# Rounds of mutation on a minibinder for a bacterial tyrosine phosphatase domain

The target is a tyrosine-specific protein phosphatase domain from *Burkholderia ubonensis*: MITAVDFIALNTFTELVPAPDMVAISIGDPAQMPPENLSAFARAVRMEFLDLEPAEVEHYGMPEEVLFSHEQALQLSDFVQALHAERRPYRMVVHCRMGSSRSAAVALVVHQLTGCEFPRRPDAHFANLHVVELAARVTSTVIDVPRKLEGDEPHLYLPLQLQI

The starting binder is an 89-residue helical minibinder: MTDRARAIRKLYKKFVEGMAKLAEELGVEYDPDNPDDDVMTAFHAAVYALARKLNLSDEELLNTEYDEEILEIFFDLFFEQLDKVRRSR

Predicted structure:
Amino acid sequence: MITAVDFIALNTFTELVPAPDMVAISIGDPAQMPPENLSAFARAVRMEFLDLEPAEVEHYGMPEEVLFSHEQALQLSDFVQALHAERRPYRMVVHCRMGSSRSAAVALVVHQLTGCEFPRRPDAHFANLHVVELAARVTSTVIDVPRKLEGDEPHLYLPLQLQI
Amino acid sequence: MTDRARAIRKLYKKFVEGMAKLAEELGVEYDPDNPDDDVMTAFHAAVYALARKLNLSDEELLNTEYDEEILEIFFDLFFEQLDKVRRSR
């Protein structure tokens, strides 16, 4: 079962030496190389899509294929549910290039599907809304995106079982 | 890997080389290991704009020799897209 999820930047991800119970979702720009250490995770999946919304794609003259797709939402759901159905505990790490939008959105999806621990959930306030909305529709769930709290210090939440 | 994905990867290598040269000429800094989202969005938009301008299929885009003339067209498209992206934010 998936017991916890976190989201991080590519630069942080490439420095990880994964423990035997760590699993990953790697998010990159189309045609960018996955990190070399991805194969060292117990299980991993690679997805490629831009940090955009449908209106932006039209505005910039790019094909819809650059966006998070219905097929990718199914792939995400299948990967997460298969791991969560296993008896063995897994800690999931999601990364994208910046570690703030695409990976945050996917981590919110993982949290919703599994009920796992998500200590950095308050930091997921820049989650890509297209990813969240499409995944919510595909999985028949409701996924709330946290709001940035005004006047508060940045929420720093380090999960004790996710020693990165 | 698709021809499109291979073409994008090939052009990205040329893009990084060209950006380093332009940064040196203009006396500005460009970190190829840490591009921002505006730059990456503009790069991808420029790839598709180049394909449209030259009427290239994915296979032709992959097989194109990116000489100085074609790269000049590409960088003109890139900066046009970058200005467009930054005006949208």
């Amino acid at each position: 079962m998936i017991t916890a999820v976190d989201f991080i930047a590519l630069n942080t991800f490439t420095e990880l030496v994964p423990a035997p119970d760590m699993v990953a979702i790697s998010i990159g720009d189309p045609a960018q190389m996955p990190p070399e250490n991805l194969s060292a995770f117990a299980r991993a999946v690679r997805m490629e899509f831009l940090d955009l919304e449908p209106a932006e794609v039209e505005h910039y003259g790019m094909p819809e294929e650059v966006l998070f797709s219905h097929e990718q939402a199914l792939q995400l759901s299948d990967f997460v549910q298969a791991l969560h159905a296993e008896r063995r505990p897994y800690r999931m790490v999601v990364h994208c290039r910046m570690g703030s939008s695409r990976s945050a959105a996917v981590a919110l999806v993982v949290h919703q599907l599994t009920g796992c621990e998500f200590p950095r959930r308050p930091d997921a306030h820049f989650a890509n809304l297209h990813v969240v909305e499409l995944a919510a529709r595909v999985t028949s769930t409701v996924i709330d995106v946290p709001r940035k709290l005004e006047g508060d210090e940045p929420h720093l939440y380090l999960p004790l079982q996710l020693q990165i | 890997m698709t021809d499109r994905a291979r073409a994008i990867r090939k052009l990205y290598k040329k893009f990084v080389e060209g950006m380093a040269k332009l940064a040196e000429e203009l006396g500005v800094e460009y970190d190829p290991d840490n591009p921002d989202d505006d730059v990456m969005t503009a790069f991808h938009a420029a790839v598709y704009a180049l394909a449209r301008k030259l009427n290239l299929s994915d296979e032709e885009l992959l097989n194109t020799e990116y000489d100085e003339e074609i790269l000049e067209i590409f960088f003109d498209l890139f900066f046009e897209q970058l200005d467009k992206v930054r005006r949208s934010r």

All structures and outcomes here were computed: predicted interface scores, not measured affinities, decide every verdict.

The target's site is mixed. Tyr60, Met62, Pro63 and Val66 offer a largely nonpolar surface, while Asp29 and Asp51 bring negative charge and Arg97 and Arg102 positive charge. Arg97, Met98 and Arg102 lie in the signature loop that tyrosine phosphatases use to bind phosphate.

In the starting model, the binder's helix 1 lies along the target's Ala31 and Gln32, with the Arg9 side chain hydrogen-bonded to the backbone of Ala31. Helix 2 supplies most of the remaining contacts: Asp37 forms a salt bridge with Arg97, His44 sits against Pro30 and Leu50, and Tyr48 covers Met62, Pro63 and Val66. Helix 4 adds Lys84 and Val85 around Tyr60. Each round below is compared with the running best at that point.

## 1. V85I

This mutation enlarged a helix 4 side chain, and the predicted effect was neutral. The running best remained the starting design. Val85 rested on the target's Tyr60, and Ile85 did the same. Both are branched and nonpolar, which probably explains why the exchange mattered so little, even though the binder's Arg89 gained a salt bridge with Glu56.

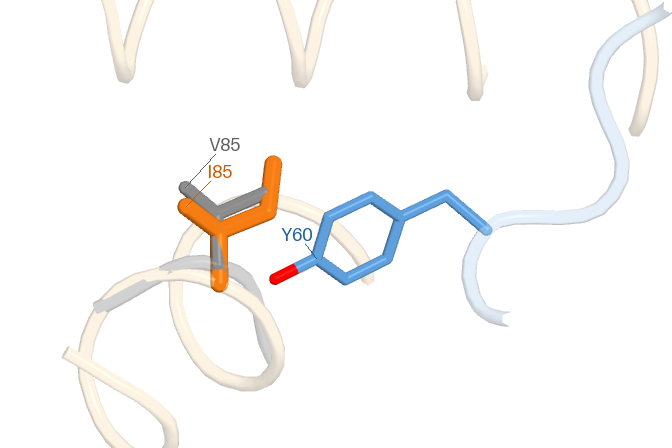
V85I beside the target's Tyr60, with the old side chain in gray, the new one in orange and the target in blue. Here and below, any dashes link polar atoms that lie close in one sampled model; the description keeps to bonds found in a majority of the models.

## 2. P35Y

Here the loop before helix 2 exchanged a proline for a tyrosine. Predicted binding was far stronger, and P35Y became part of the running best. Pro35 had made a backbone hydrogen bond to the target's Arg97; Tyr35 only grazed Arg97 and Met98. The binder shifted, however, placing Asp36 against Met98 and moving Asp37's salt bridge from Arg97 to Arg102. The gain may therefore owe more to the new placement than to the tyrosine's own contacts, which do not account for its size.

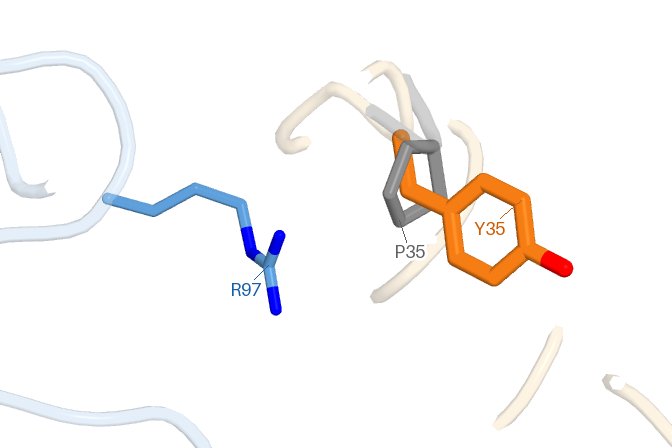
P35Y near the target's Arg97.

## 3. D3K

This mutation reversed a charge near the start of helix 1. It was inferior by the score, so the running best kept Asp3. Neither the aspartate nor the lysine had a steady contact with the target, so the interface offers no explanation for the loss.

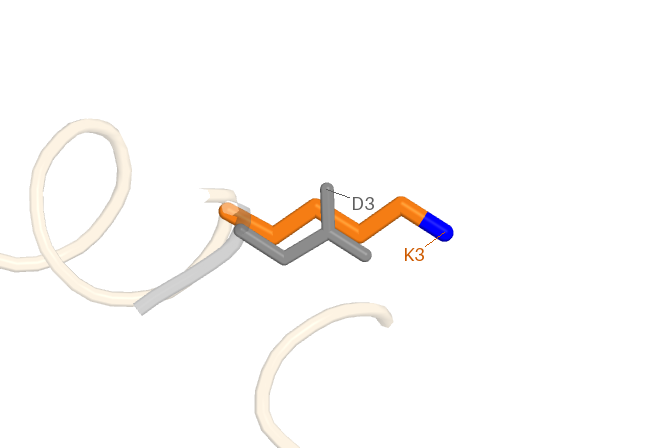
D3K on helix 1, with no target residue close enough to be drawn.

## 4. Y48V

In helix 2, a large aromatic side chain gave way to a small aliphatic one. The mutation was expected to reduce affinity greatly, and the running best retained Tyr48. That tyrosine had covered the target's Met62 and Pro63. Valine has no ring and far less surface to offer this nonpolar patch, a likely reason for the loss, but the model with Val48 was too uncertain for its contacts to be read.

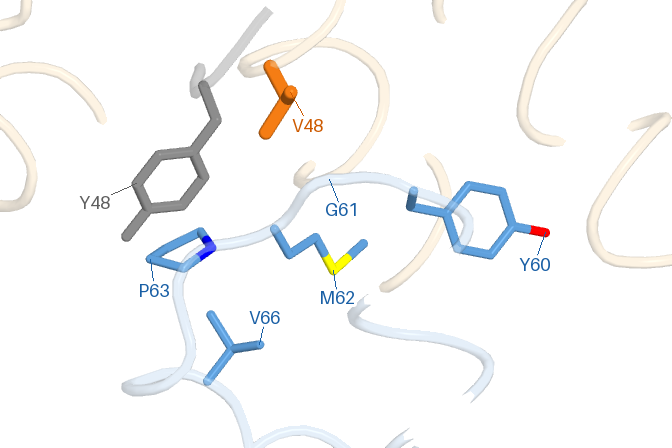
Y48V facing the target's Tyr60, Gly61, Met62, Pro63 and Val66.

## 5. I8L

This helix 1 mutation exchanged one nonpolar side chain for another of the same size. By the score it was greatly inferior, and Ile8 stayed in the running best. Both residues lay against the target's Ala31. The contacts do not explain so large a penalty; the different branching may fit less well here, but that is only a guess.

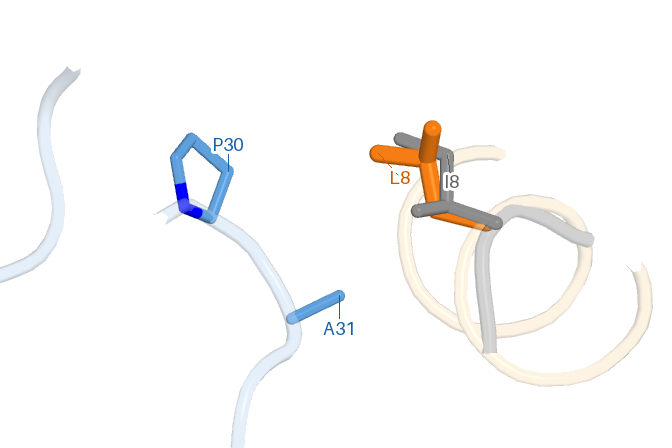
I8L near the target's Pro30 and Ala31.

## 6. R9N/Y35R/S88N

These mutations touched helix 1, the loop before helix 2, and helix 4. Their combined predicted effect was strongly negative, and none was kept. Asn9 lost the side-chain hydrogen bond that Arg9 had made to Ala31's backbone, perhaps because it is shorter. Arg35 settled against the target's Arg97 with a backbone hydrogen bond, placing two positive residues together, while Asn88 preserved Ser88's hydrogen bond to Tyr60. The pose also shifted, and the round cannot say which mutation did the harm.

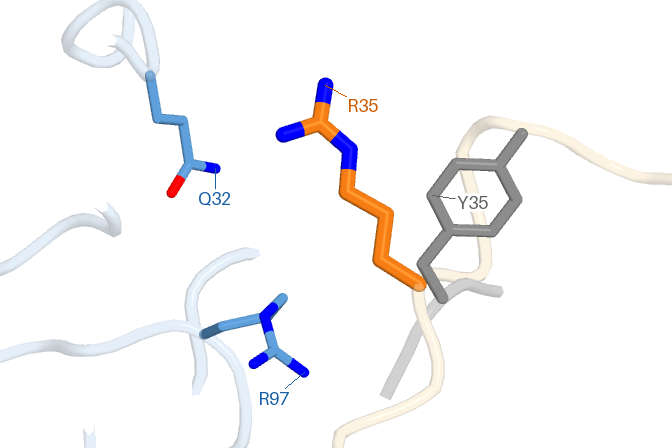
Y35R near the target's Gln32 and Arg97.

## 7. R9K/P32A/D37G

This set altered helix 1, the loop before helix 2, and the start of helix 2. Predicted binding was much weaker, leaving the running best unchanged. Lys9 lost the hydrogen bond to Ala31's backbone, whereas Ala32 kept Pro32's backbone hydrogen bond to Arg97. Gly37 has no side chain to replace Asp37's, so the salt bridge with the target's Arg102 vanished. That is a plausible contributor, although it also relieved Asp37's closeness to the like-charged Asp29 and Asp51, and the effects cannot be separated.

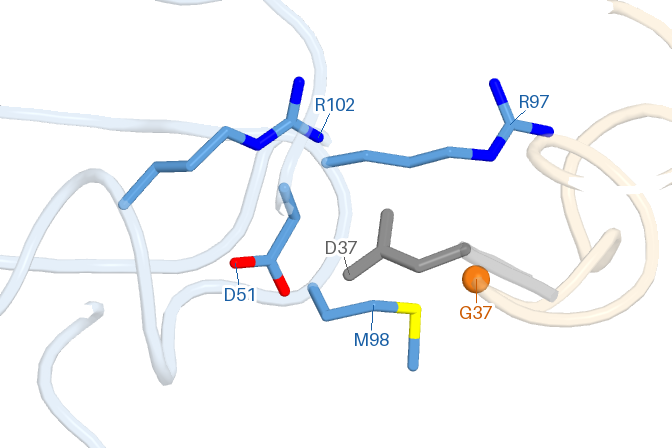
D37G near the target's Asp51, Arg97, Met98 and Arg102.

## 8. R9W

This single mutation put a bulky aromatic residue at position 9 of helix 1. It was expected to reduce affinity greatly, so Arg9 remained. Trp9 still lay on the target's Ala31 and added Met33, but the hydrogen bond to Ala31's backbone was gone. Extra nonpolar contact apparently did not make up for that lost polar one.

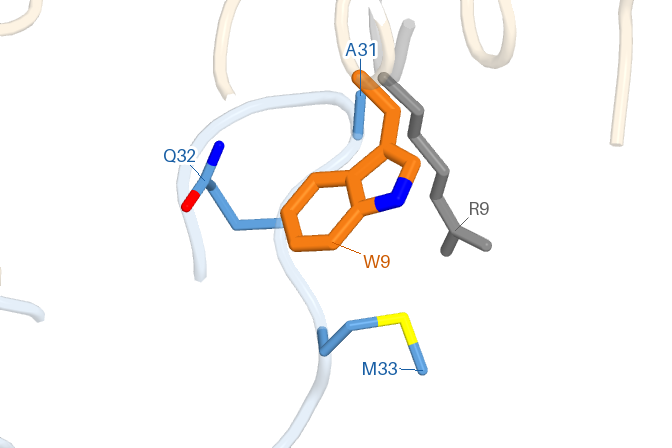
R9W near the target's Ala31, Gln32 and Met33.

## 9. A45V

In the middle of helix 2, a small alanine became a somewhat larger valine. The predicted effect was strongly negative, and the running best kept Ala45. Val45 held the contact with the target's Met62 and gained one with Tyr60. Meanwhile Thr41 came off Tyr60, and Lys84 lost its contacts with His59. The added bulk may have disturbed a close fit between the helices and this patch.

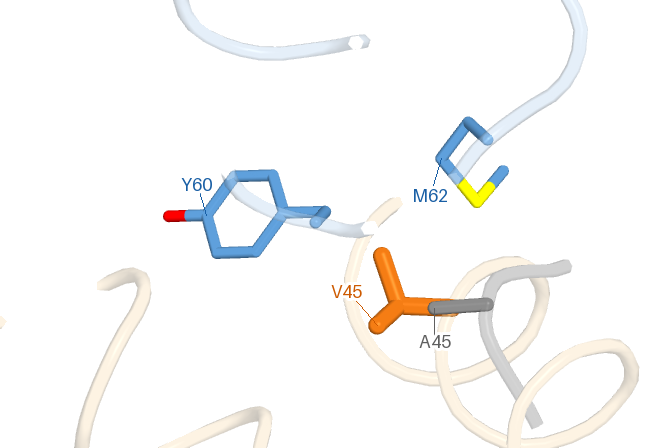
A45V near the target's Tyr60 and Met62.

## 10. R4E/Y12K/R86E

Two charge reversals, in helices 1 and 4, accompanied the loss of an aromatic residue in helix 1. The set was far inferior by the score and was not carried forward. Tyr12 had rested on the target's Gln32, which Lys12 scarcely reached. Arg4's light contact with Pro63 and Glu65 also disappeared, while position 86 had no steady contact before or after. Losing the aromatic surface at position 12 may have contributed, but the pose moved too, and no single mutation can be blamed.

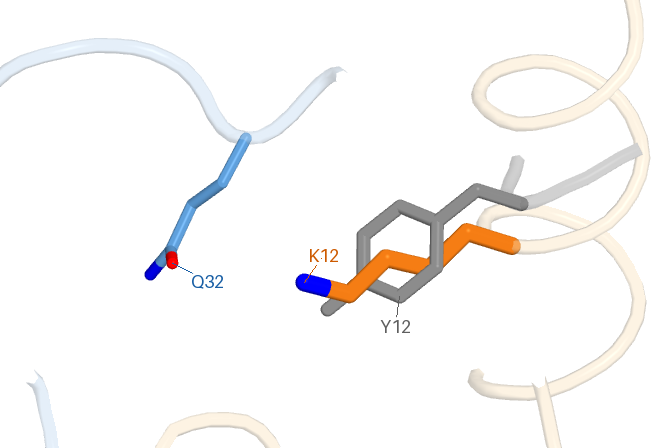
Y12K near the target's Gln32.

## 11. R9Q/Q81F/V85I

This round combined a helix 1 mutation with two in helix 4. Predicted binding was stronger, and all three entered the running best. Gln9 preserved both the side-chain hydrogen bond to Ala31's backbone and the contact with Ala31. Phe81 settled on the target's Tyr60, which Gln81 had only brushed, and Ile85 stayed there as Val85 had. The added aromatic surface is a reasonable explanation, though the three were never separated in this background.

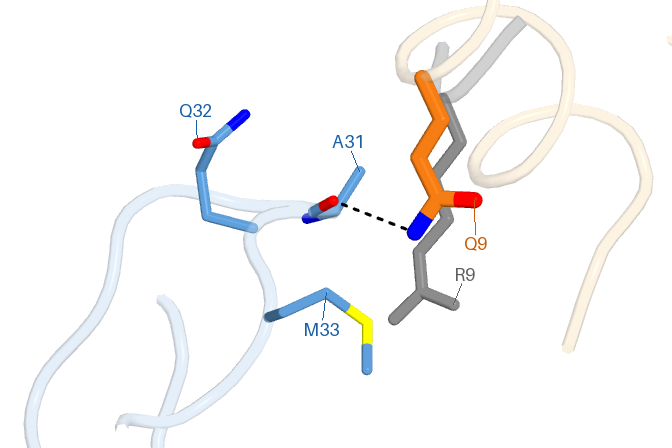
R9Q near the target's Ala31, Gln32 and Met33.

## 12. Y12F

This helix 1 mutation removed only a hydroxyl group. It was expected to reduce affinity, and Tyr12 stayed in the running best. Phe12 still lay on the target's Gln32, but elsewhere Tyr30 left Leu162 and Asp33 lost its backbone hydrogen bond to Asn11. The missing hydroxyl may matter for its polarity, although no direct hydrogen bond to the target was seen.

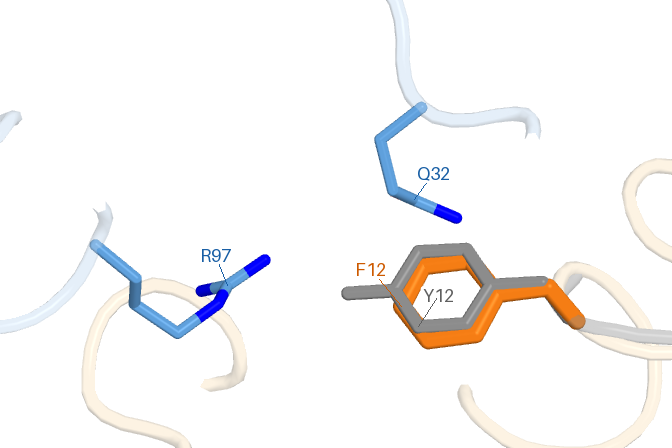
Y12F near the target's Gln32 and Arg97.

## 13. L26N

Near the end of helix 1, a nonpolar leucine became a polar asparagine. By the score the two were practically equal, so the running best did not change. Leu26 had covered the target's Gln161 and Leu162; Asn26 kept only Leu162. Asp36 gained a contact with Tyr157, which may have offset the loss.

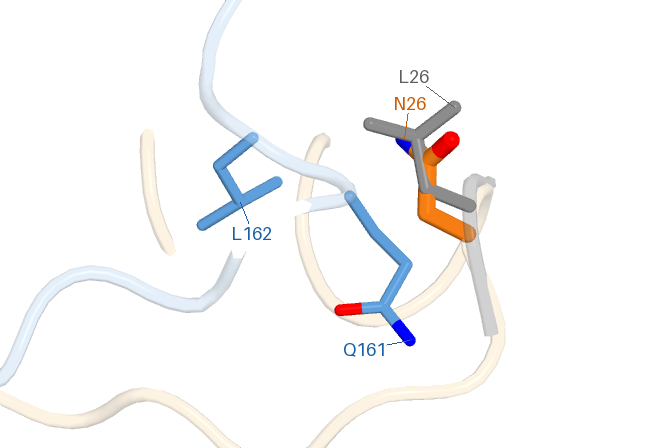
L26N near the target's Gln161 and Leu162.

## 14. L26N/N34E/I85L

The same helix 1 mutation now came with one in the loop before helix 2 and one in helix 4. Predicted binding was much weaker, and the running best stood. Asn26 and Glu34 had no steady contact with the target, whereas Asn34 had rested on Tyr157. Leu85 still covered Tyr60, but Lys84 no longer did. Since L26N alone was neutral, the trouble probably involves the other two mutations or the combination.

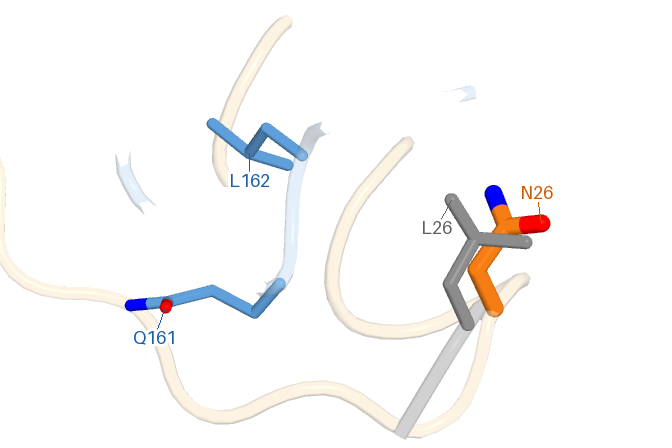
L26N, here in its combined round, near the target's Gln161 and Leu162.

## 15. Y30D/P32D/N34E

Three acidic residues entered the loop between helices 1 and 2. The predicted effect was strongly negative, and none was retained. Tyr30 had spread over the target's Tyr157, Leu158, Pro159 and Leu162; Asp30 touched nothing steadily. Asp32 lost Pro32's backbone hydrogen bond to Arg97, and Glu34 merely grazed Asn11. Charged side chains suit such a nonpolar patch poorly, a likely part of the loss, though the pose shifted as well.

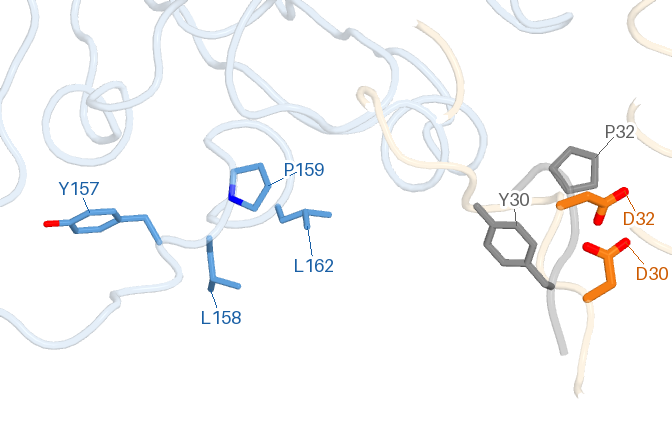
Y30D and P32D near the target's Tyr157, Leu158, Pro159 and Leu162.

## 16. A45Y

Position 45 of helix 2 now received a large aromatic residue. The mutation was greatly inferior by the score, and Ala45 stayed. Despite its size, Tyr45 made only glancing contact with the target's Tyr60 and Met62, while Arg52 came away from Gly61 and Lys84 from Tyr60. The ring is probably too bulky for this spot.

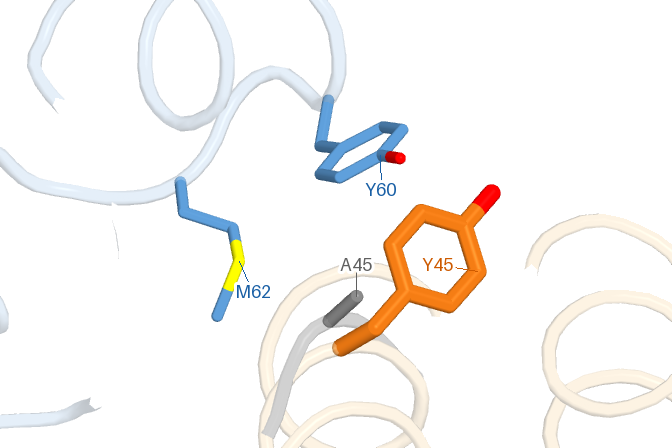
A45Y near the target's Tyr60 and Met62.

## 17. K84L/I85S/R86M

Three neighboring helix 4 residues changed together. Predicted binding was weaker, and the running best was kept. Leu84 still covered the target's His59 and Tyr60, but Ser85 barely met Tyr60, and Met86 lost Arg86's contact with Leu158. Serine's small, polar side chain offers less to an aromatic ring, which may be part of the cause.

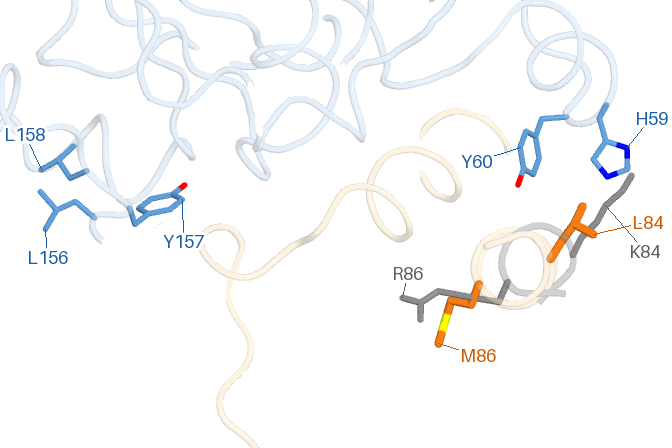
K84L and R86M near the target's His59, Tyr60, Leu156, Tyr157 and Leu158.

## What this target wants from a binder

The overall best is the starting design carrying R9Q/P35Y/Q81F/V85I, predicted to bind far more strongly than the start: MTDRARAIQKLYKKFVEGMAKLAEELGVEYDPDNYDDDVMTAFHAAVYALARKLNLSDEELLNTEYDEEILEIFFDLFFEFLDKIRRSR

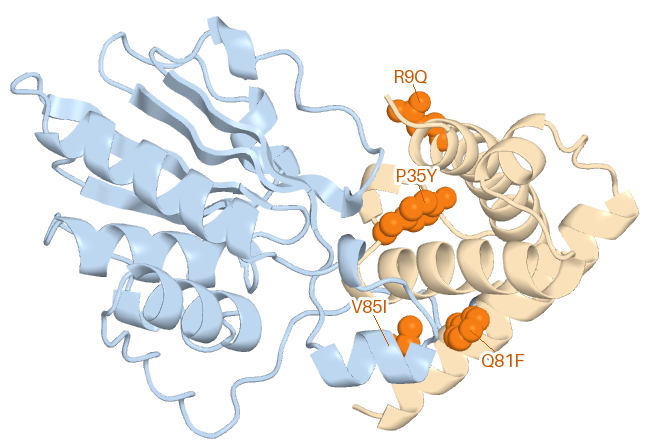
The whole final complex, with the target in pale blue, the binder in pale orange and the side chains that differ from the start as orange spheres.

The predictions favor a nonpolar and aromatic surface against Tyr60, Met62 and Pro63. Tyr48 should stay large and aromatic, and Ala45 should stay small, since both valine and tyrosine cost dearly there. Position 85 accepts valine or isoleucine; leucine and serine appeared only in losing combinations. Phe81 belongs to a winning set, so its own share is unproven.

On helix 1, position 9 seems to need a side chain that hydrogen-bonds to Ala31's backbone. Arginine and glutamine did so, whereas the asparagine, lysine and tryptophan designs lost that bond and scored far worse, the first two alongside other mutations. Ile8 and Tyr12 are best left alone, while position 26 tolerates asparagine by itself.

In the loop before helix 2, Tyr35 brought the largest gain, for reasons its contacts only partly show. Tyr30 suits the nonpolar patch around Leu158 and Leu162, and acidic replacements at positions 30, 32 and 34 are best avoided, though they were tested only in combination. Asp37, paired with Arg102, also looks worth keeping, with the same reservation.